The binder covers a patch of its target made mostly of helix, with loops at the edges. Acidic side chains lie near the middle, a greasy area made by proline, phenylalanine and leucine lies to one side, and several positively charged residues are scattered around them. The target is a CatB-related O-acetyltransferase from Pseudomonadota, a member of a family that moves acetyl groups onto hydroxyls. The binder is a nanobody, numbered here sequentially along its chain. Every structure and every binding outcome described below was computed, and none was tested in the laboratory.

Target sequence: MSLFKKKTDNRLKGVTKIGAGNPNISLGSYSYMGKLSLYCWKDGYSLSIGRYCSLATELTVILGGEHDIDWVSTYPFISNWNMKHIEHKNTPKCRGNIVIEDDVWIGHGVTLLSGTTIGTGSVIGANTVIRGNIPPYSIVCGNPAKIIRKRFDEQLCKKLLESKWWMMDKDELSPFVEFMDQPLLFLERLSQK
Starting nanobody: QVQLQESGGGLVQAGGSLRLSCAASGNTSEIYFMGWYRQAPGKEREFVAGIVRGETNYADSVKGRFTISRDNAKNTVYLQMNSLKPEDTAVYYCAAKYLTELEYYWGQGTQVTVSS

Co-folded model of the target and the binder:
């Protein structure tokens, strides 16, 4: 039997796309979100969000618009003044796709900049402005964003990552939900048999 | 990868019992989930019962009437269906899933018909 592809995802109704680009956006199973403004000026970029994510509202995602700060000016003279006789060298850029992995909690008002990856199990505090690679199980706050700590010690984070529990659907995970407040017991139950 | 073969379906009177079997063959070593789903005419496929790492789970509509079990030596999962109702009439599908994959592997299905 072939699997059905996802239909139009009603959970994305709160996404407002801004700019001339047509970015791809995906939201993994069981994830939810509020309102999100997605800025993108060129085709070929994406925002992907994994499974079991809790995204608050008033989020901002910026896929592009990066001006060169190492040139004489940050103003894009060639494109704004329509100087077609000059080879296009100073066009605002995108630093890459944005990837939110699994079981991520993103607080209210967070801004995600291009090229950001947020690792599984991480927590992003309200009004954080974030760029770069955030390791799994990190707690991150601020502008500039800083990793405040890990949620758990290194061994527990590793075991949770290896468990891949977020790959389970509701019908599979339900017997284990009662252990979610006890990570070691949860892992012990998943490893039986 | 894994191949699943269901058996045990048939016609039964309301209040009766049936036992479905699902034999797994091929690559069975990393399967973490096996279970049963059913699809009645004009309805979507729905969860019936499953086993994950030895833990069982049931849909509310079958709790207390159906029992899922596994024989590891035979790589076979069973669904004992008691106190059958006409509402249980459906094609029953065996399903298996590897932890590293999101997609289910399905058997071909076996018809269960409960007459009133």
């Amino acid at each position: 039997m072939s699997l059905f592809k996802k239909k139009t995802d009603n959970r994305l109704k709160g996404v407002t796309k801004i700019g001339a680009g047509n970015p791809n956006i995906s939201l993994g199973s069981y994830s939810y979100m509020g309102k999100l403004s997605l800025y993108c000026w060129k085709d070929g970029y994406s925002l992907s969000i994994g499974r079991y994510c809790s995204l608050a509202t008033e989020l901002t995602v910026i896929l592009g618009g990066e001006h060169d700060i190492d040139w004489v000016s940050t103003y894009p003279f060639i494109s704004n003044w329509n100087m077609k006789h000059i080879e296009h060298k100073n066009t605002p850029k995108c630093r890459g796709n944005i990837v939110i992995e699994d079981d991520v909690w993103i607080g209210h008002g967070v801004t995600l900049l291009s090229g950001t990856t947020i690792g599984t199990g991480s927590v992003i505090g309200a009004n954080t402005v974030i760029r770069g690679n955030i390791p799994p199980y990190s707690i991150v706050c601020g502008n500039p964003a800083k990793i405040i700590r890990k949620r758990f010690d290194e061994q527990l984070c590793k075991k949770l990552l290896e468990s891949k529990w977020w790959m389970m659907d509701k019908d599979e995970l339900s017997p284990f939900v009662e252990f979610m407040d006890q990570p070691l017991l949860f892992l012990e139950r998943l490893s039986q048999k | 990868q894994v191949q699943l073969q269901e058996s045990g379906g048939g016609l039964v009177q309301a209040g009766g019992s049936l036992r479905l079997s699902c034999a797994a063959s091929g690559n069975t070593s990393e399967i973490y989930f096996m279970g049963w789903y059913r699809q009645a005419p004009g309805k979507e496929r729905e969860f019936v019962a499953g086993i994950v790492r030895g833990e069982t789970n049931y849909a509310d509509s079958v709790k207390g009437r159906f029992t899922i079990s596994r024989d590891n030596a035979k790589n076979t999962v069973y669904l004992q269906m008691n106190s059958l109702k006409p509402e249980d009439t459906a094609v029953y599908y065996c399903a298996a899933k590897y932890l590293t994959e999101l997609e289910y592997y399905w058997g071909q299905g076996t018809q269960v018909t409960v007459s009133s």

In the starting model, the nanobody's CDR3 supplied most of the polar contacts. Its Lys97 formed salt bridges with the target's Asp169 and Glu172, and its Tyr104 hydrogen-bonded to the same two residues. Leu102 lay against the target's Arg51 and Met167. From CDR1, Tyr32 and Phe33 met Met168 and Glu172. From CDR2, Val52 and Glu55 reached the greasy side around Pro175 and Phe176, while the side chains of Arg53 and Asn57 hydrogen-bonded to the target's backbone at Leu190 and Asp171. This was the first template, and each variant was compared with the best design before it.

Val52Gly/Tyr104Arg was a much poorer predicted binder, so the template stayed as it was. Val52, in CDR2, had rested against the target's Glu172 and Phe176, and Tyr104, in CDR3, had hydrogen-bonded to Asp169 and Glu172. The variant could not be placed on the target with confidence, so its new contacts are unknown. Glycine has no side chain to fill valine's place, which may have contributed, but the two edits were not separated.

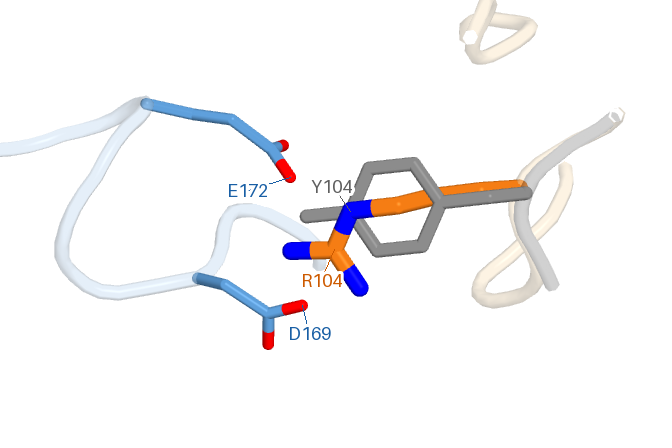
Tyr104Arg laid onto the earlier design's pose, with the old side chain in gray, the new one in orange, and the target's Asp169 and Glu172 in blue. Only one of the repeated predictions is pictured each time, with dashes for its possible hydrogen bonds; only those that persist from model to model count as bonds in the text.

With Phe33Leu/Glu103Tyr, predicted binding was much weaker, and the template was kept. Phe33, in CDR1, had its ring against the target's Glu172, whereas Glu103, in CDR3, had no lasting contact with the target. No reliable placement came out for this variant either. Leucine is greasy but lacks an aromatic ring, a possible reason for the loss, though the new tyrosine may also have mattered.

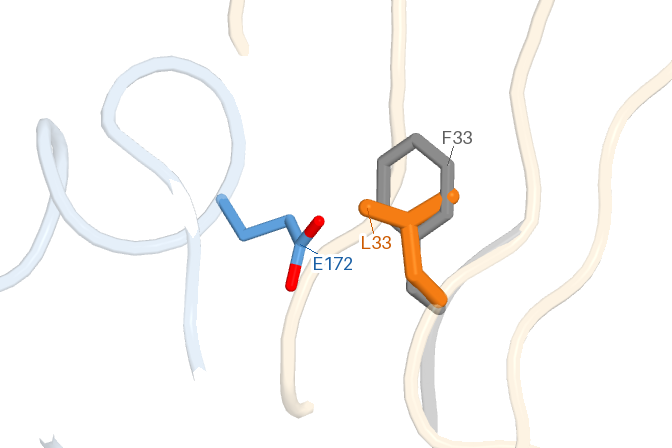
Phe33Leu laid onto the earlier design's pose, with the target's Glu172 drawn.

Phe33Leu/Glu55Asp was predicted to be very harmful, and the template did not change. Phe33 was again the residue facing Glu172, and Glu55, in CDR2, had lain against the target's Pro175 and Phe176. Aspartate keeps the negative charge on a shorter side chain, so it probably had less reach toward that greasy pair. The model gave no trustworthy pose, and the blame cannot be divided between the edits.

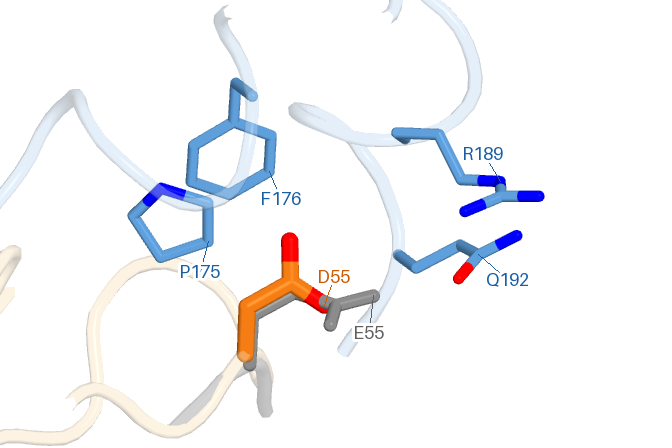
Glu55Asp laid onto the earlier design's pose, with the target's Pro175, Phe176, Arg189 and Gln192 drawn.

Tyr32Asp/Phe33Tyr was a poorer predicted binder, and the template held. Here the pose could be read. Tyr32, in CDR1, had touched the target's Met168 and hydrogen-bonded to Glu172; Asp32 kept no lasting contact. Tyr33 still lay against Glu172. Elsewhere, Tyr37 gained a hydrogen bond to Asp171, but Lys97 lost its salt bridge with Asp169 and Leu99 came away from Lys164. A small, charged aspartate was probably a weak partner for greasy Met168, although Phe33Tyr may have played a part.

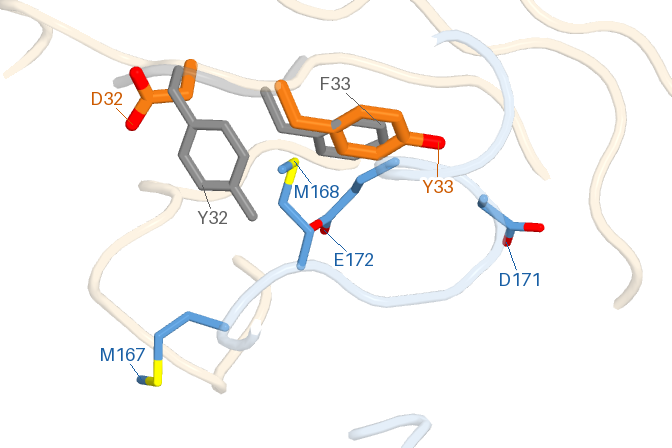
Tyr32Asp and Phe33Tyr, with the target's Met167, Met168, Asp171 and Glu172 drawn.

Phe33Asn, made alone, was a much poorer predicted binder, and the template remained. The edit replaced the CDR1 ring next to the target's Glu172 with a smaller, polar side chain, and the nanobody no longer had a confident placement. Since nothing else changed, this loss belongs to position 33. It suggests that the bulk and aromatic character of phenylalanine were important there.

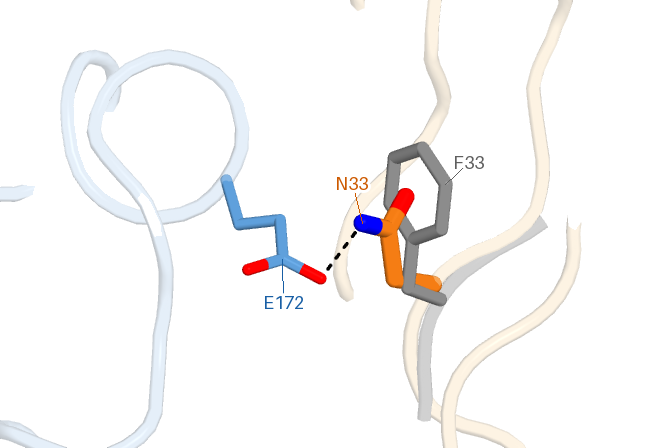
Phe33Asn, with the target's Glu172 drawn.

For Val52Phe/Asn57Tyr, predicted binding was much weaker, and the template was not replaced. Both residues are in CDR2. Val52 had sat against Glu172 and Phe176, and the side chain of Asn57 had hydrogen-bonded to the backbone of Asp171 while touching Pro175. Both replacements are large aromatics, which may have been too bulky for the space. The pose was not dependable enough to show this, or to say which edit did more harm.

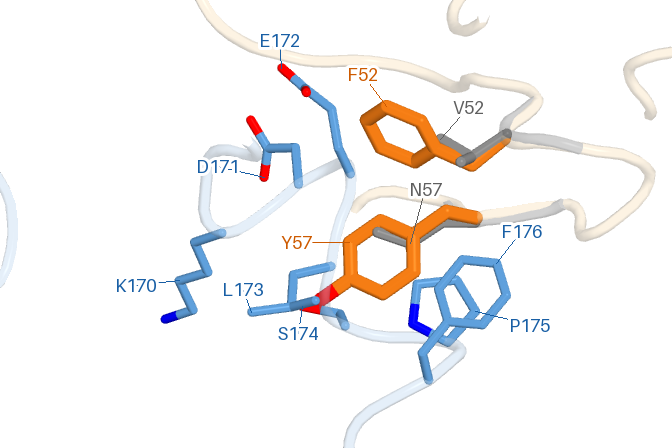
Asn57Tyr and Val52Phe laid onto the earlier design's pose, with the target's Lys170, Asp171, Glu172, Leu173, Ser174, Pro175 and Phe176 drawn.

Leu99Val/Tyr104Lys was predicted to be harmless, with binding about level with the template, which was retained. In CDR3, Lys104 exchanged tyrosine's hydrogen bonds for salt bridges to the same acidic pair, Asp169 and Glu172. Val99 left Lys164 and only grazed Met167, and Tyr37 gained a hydrogen bond to Asp171. The stronger charge pairing may have been offset by the looser contact at position 99, but the pair alone cannot settle that.

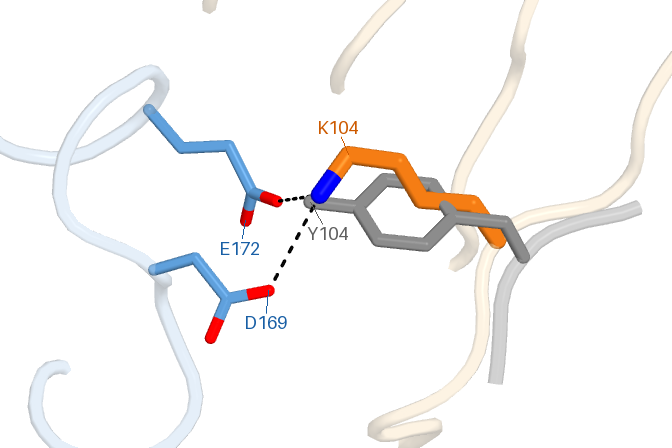
Tyr104Lys, with the target's Asp169 and Glu172 drawn.

Leu102Trp/Tyr104Arg was a much poorer predicted binder and was not carried forward. Leu102, in CDR3, had lain against the target's Arg51 and Met167, with Tyr104 bonded to Asp169 and Glu172. Neither new side chain could be assigned contacts, because the variant had no confident pose to read. Tryptophan is far larger than leucine and may not have fitted, but arginine at 104 was changed at the same time.

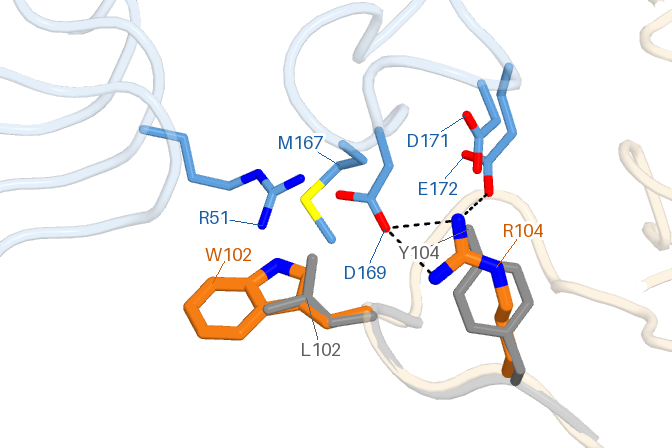
Tyr104Arg and Leu102Trp, with the target's Arg51, Met167, Asp169, Asp171 and Glu172 drawn.

Tyr32Leu/Glu55Met was a better predicted binder, and it became the template. In CDR1, Leu32 gave up the hydrogen bond to Glu172 but kept its contact with Met168. In CDR2, Met55 held on to Pro175 and Phe176 and also reached Phe179. Tyr37, in the framework, gained a hydrogen bond to Asp171. An uncharged, greasy methionine probably suited this hydrophobic side better than glutamate did, though the gain belongs to the pair as tested.

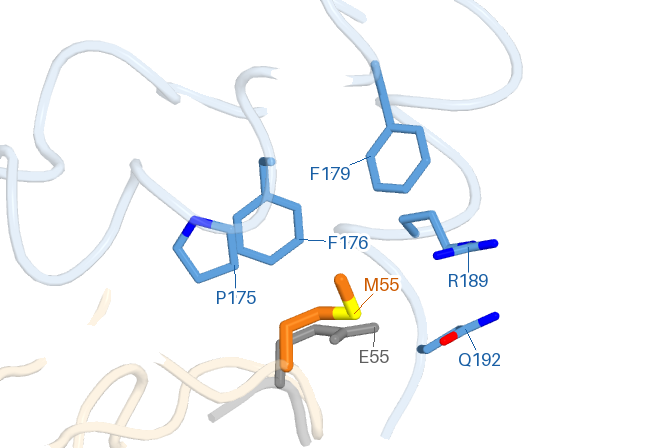
Glu55Met, with the target's Pro175, Phe176, Phe179, Arg189 and Gln192 drawn.

Arg53Trp/Leu99Met was predicted to be very harmful, and the new template stood. Arg53, in CDR2, had used its side chain to hydrogen-bond to the backbone of Leu190 and had also rested against Leu190 and Gln192. Trp53 kept that hydrogen bond and the contact with Leu190, but met Lys193 in place of Gln192. Met99, in CDR3, touched the target as lightly as Leu99 had. These modest changes do not explain so large a loss.

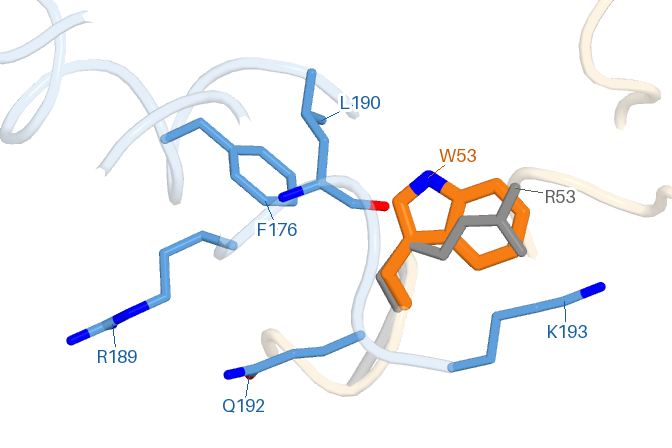
Arg53Trp, with the target's Phe176, Arg189, Leu190, Gln192 and Lys193 drawn.

With Leu102Phe/Tyr104Ser, predicted binding was much weaker, and the template was unchanged. The edits replaced two CDR3 contacts, Leu102 against Arg51 and Met167, and Tyr104 bonded to Asp169 and Glu172. Serine is much shorter than tyrosine and may not have reached the acidic pair. The variant's placement was too uncertain to check this, and the effect of phenylalanine at 102 was not isolated.

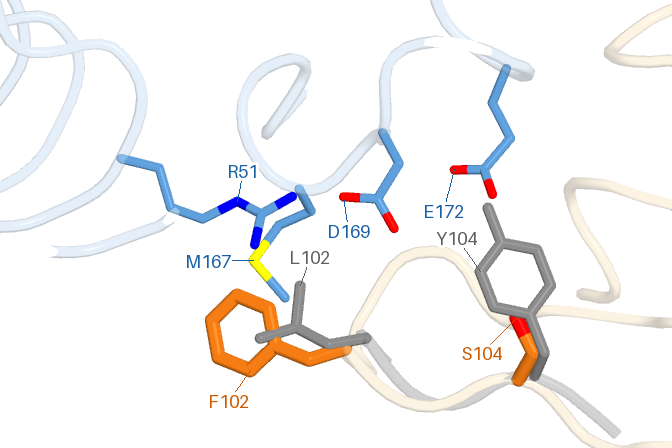
Leu102Phe and Tyr104Ser, with the target's Arg51, Met167, Asp169 and Glu172 drawn.

Val52Leu/Thr56Asn was a much poorer predicted binder, leaving the template in place. Val52 had sat against Glu172 and Phe176, while Thr56, also in CDR2, had only brushed Pro175. Leucine is just slightly larger than valine and equally greasy, so the space at 52 may have been tight. Without a confident pose, and with Thr56Asn alongside, that remains a guess.

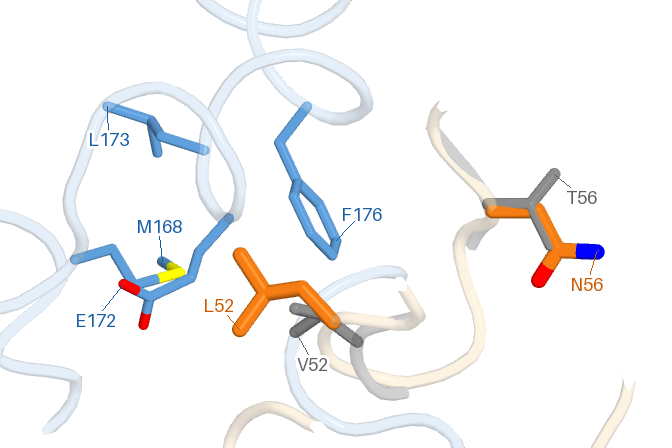
Val52Leu and Thr56Asn laid onto the earlier design's pose, with the target's Met168, Glu172, Leu173 and Phe176 drawn.

Lys97Thr, another single edit, was predicted to be very harmful, and the template stayed. Lys97, in CDR3, had formed salt bridges with Asp169 and Glu172, and its side chain had hydrogen-bonded to the backbone of Met167, despite having the target's positive Arg51 nearby. Threonine is short and uncharged, so it could not have replaced the salt bridges. The confident placement disappeared with the lysine.

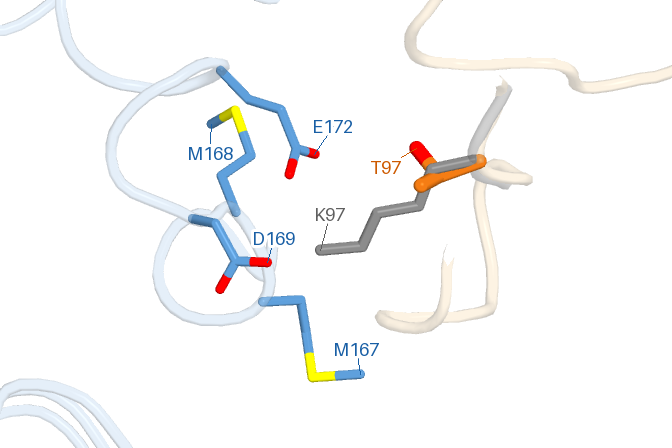
Lys97Thr laid onto the earlier design's pose, with the target's Met167, Met168, Asp169 and Glu172 drawn.

Tyr104Lys, now made alone, was a better predicted binder and became the template. Tyrosine's hydrogen bonds to Asp169 and Glu172 gave way to salt bridges with the same residues, a sensible match of positive charge to an acidic pair. The same edit had brought no gain beside Leu99Val, but that test used an earlier template, so the comparison does not prove that valine was at fault.

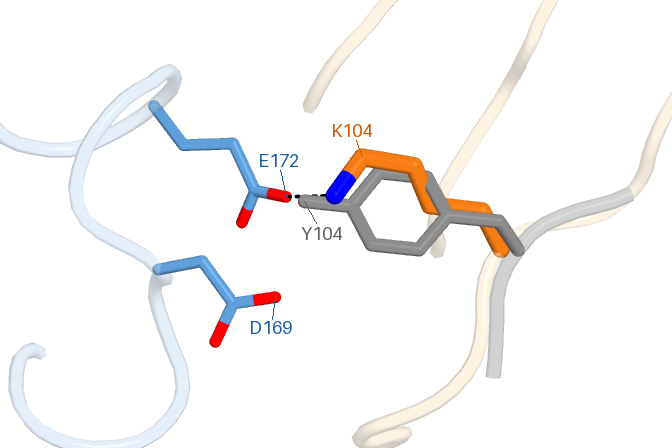
Tyr104Lys in the later template, with the target's Asp169 and Glu172 drawn.

Arg53Trp/Glu101Met was a much poorer predicted binder, and the template was kept. Trp53 again preserved the hydrogen bond to the backbone of Leu190 and the contact with Leu190, but it lost Gln192. At position 101, in CDR3, methionine grazed Met167 just as glutamate had. The contacts account for little of the drop.

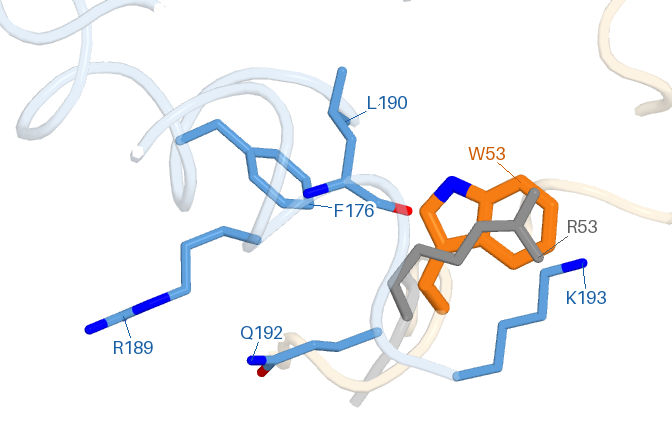
Arg53Trp in the later template, with the target's Phe176, Arg189, Leu190, Gln192 and Lys193 drawn.

Gly54Ile/Lys97Arg was a better predicted binder and took over as the template. In CDR2, Gly54 had scarcely met Lys193, whereas Ile54 lay against both Gln192 and Lys193. In CDR3, Arg97 kept the salt bridge and close contact with Glu172 but gave up the salt bridge with Asp169 and the hydrogen bond to the backbone of Met167. The added surface at 54 probably helped, but the two edits were never tested apart.

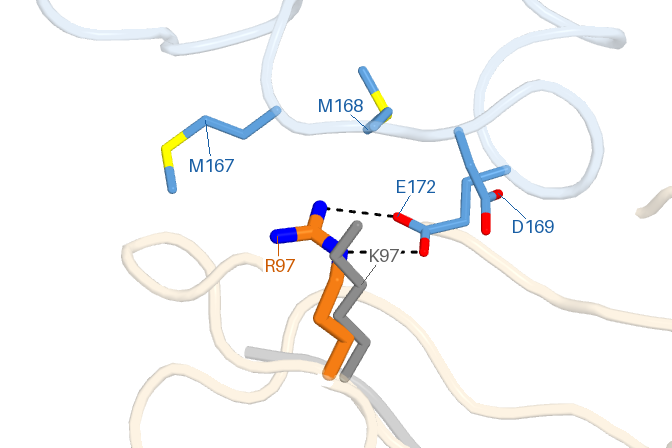
Lys97Arg, with the target's Met167, Met168, Asp169 and Glu172 drawn.

Arg53Ser/Leu99Thr was predicted to be harmless, about equal to the template, which was retained. Ser53 hydrogen-bonded through its side chain to the backbone of Arg189, Leu190 and Gln192, and still touched Leu190. Thr99 settled against Lys164, while neighboring Thr100 lost its own contact there. Arginine's charge had stood close to the target's Lys193, so losing it may have cost little.

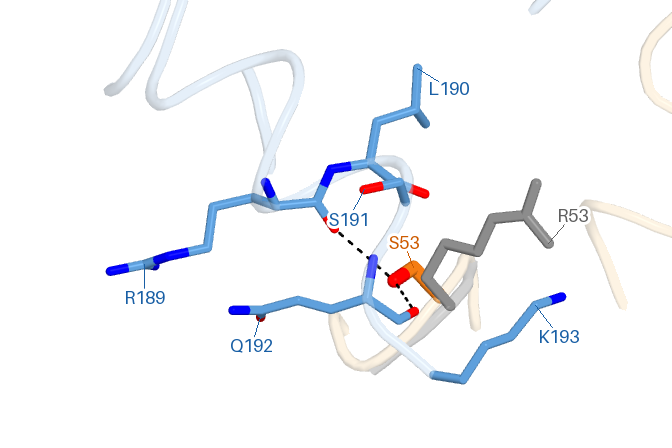
Arg53Ser, with the target's Arg189, Leu190, Ser191, Gln192 and Lys193 drawn.

The best design overall was therefore the template that carried Tyr32Leu, Gly54Ile, Glu55Met, Lys97Arg and Tyr104Lys. It was a far better predicted binder than the starting nanobody, and its modelled interface was confident.

Final design: QVQLQESGGGLVQAGGSLRLSCAASGNTSEILFMGWYRQAPGKEREFVAGIVRIMTNYADSVKGRFTISRDNAKNTVYLQMNSLKPEDTAVYYCAARYLTELEKYWGQGTQVTVSS

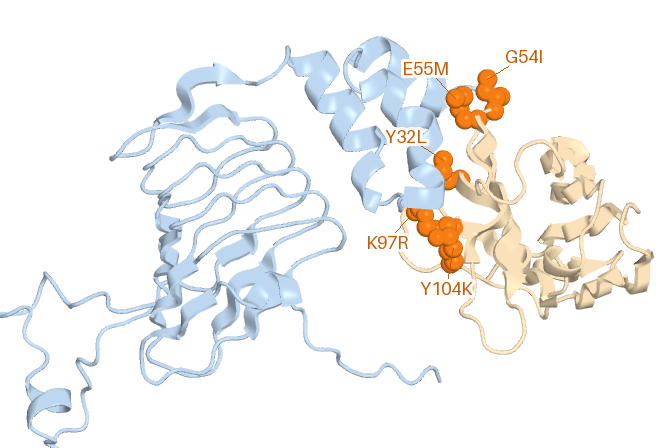
The whole final complex, with the target in pale blue, the binder in pale orange, and the side chains that differ from the start as orange spheres.

For this target, the predictions favored a binder that put positive charge against Asp169 and Glu172. Position 97 needed a long, positive side chain: lysine served, arginine was carried in a winning pair, and threonine alone was very harmful. At 104, lysine was the clear choice. Arginine and serine appeared only in variants that fared much worse, always with a second edit, so positive charge there should not be assumed to be enough.

Phenylalanine at 33 was best left alone. Asparagine failed there by itself, leucine failed in two pairs, and even tyrosine came in a poorer variant. Position 32 favored a greasy side chain for Met168, with leucine preferred to aspartate. On the hydrophobic side, methionine at 55 suited Pro175, Phe176 and Phe179, and isoleucine at 54 added contact with Gln192 and Lys193, though both gains came in pairs.

Val52, Asn57 and Leu102 were safest kept. Every variant that changed them was much poorer, though never through a single edit, so the evidence is suggestive. At 53, arginine or serine was acceptable, while tryptophan was best avoided after two large losses that its contacts did not explain. Position 99 touched the target lightly and seemed more tolerant, with valine and threonine both found in variants that matched their templates.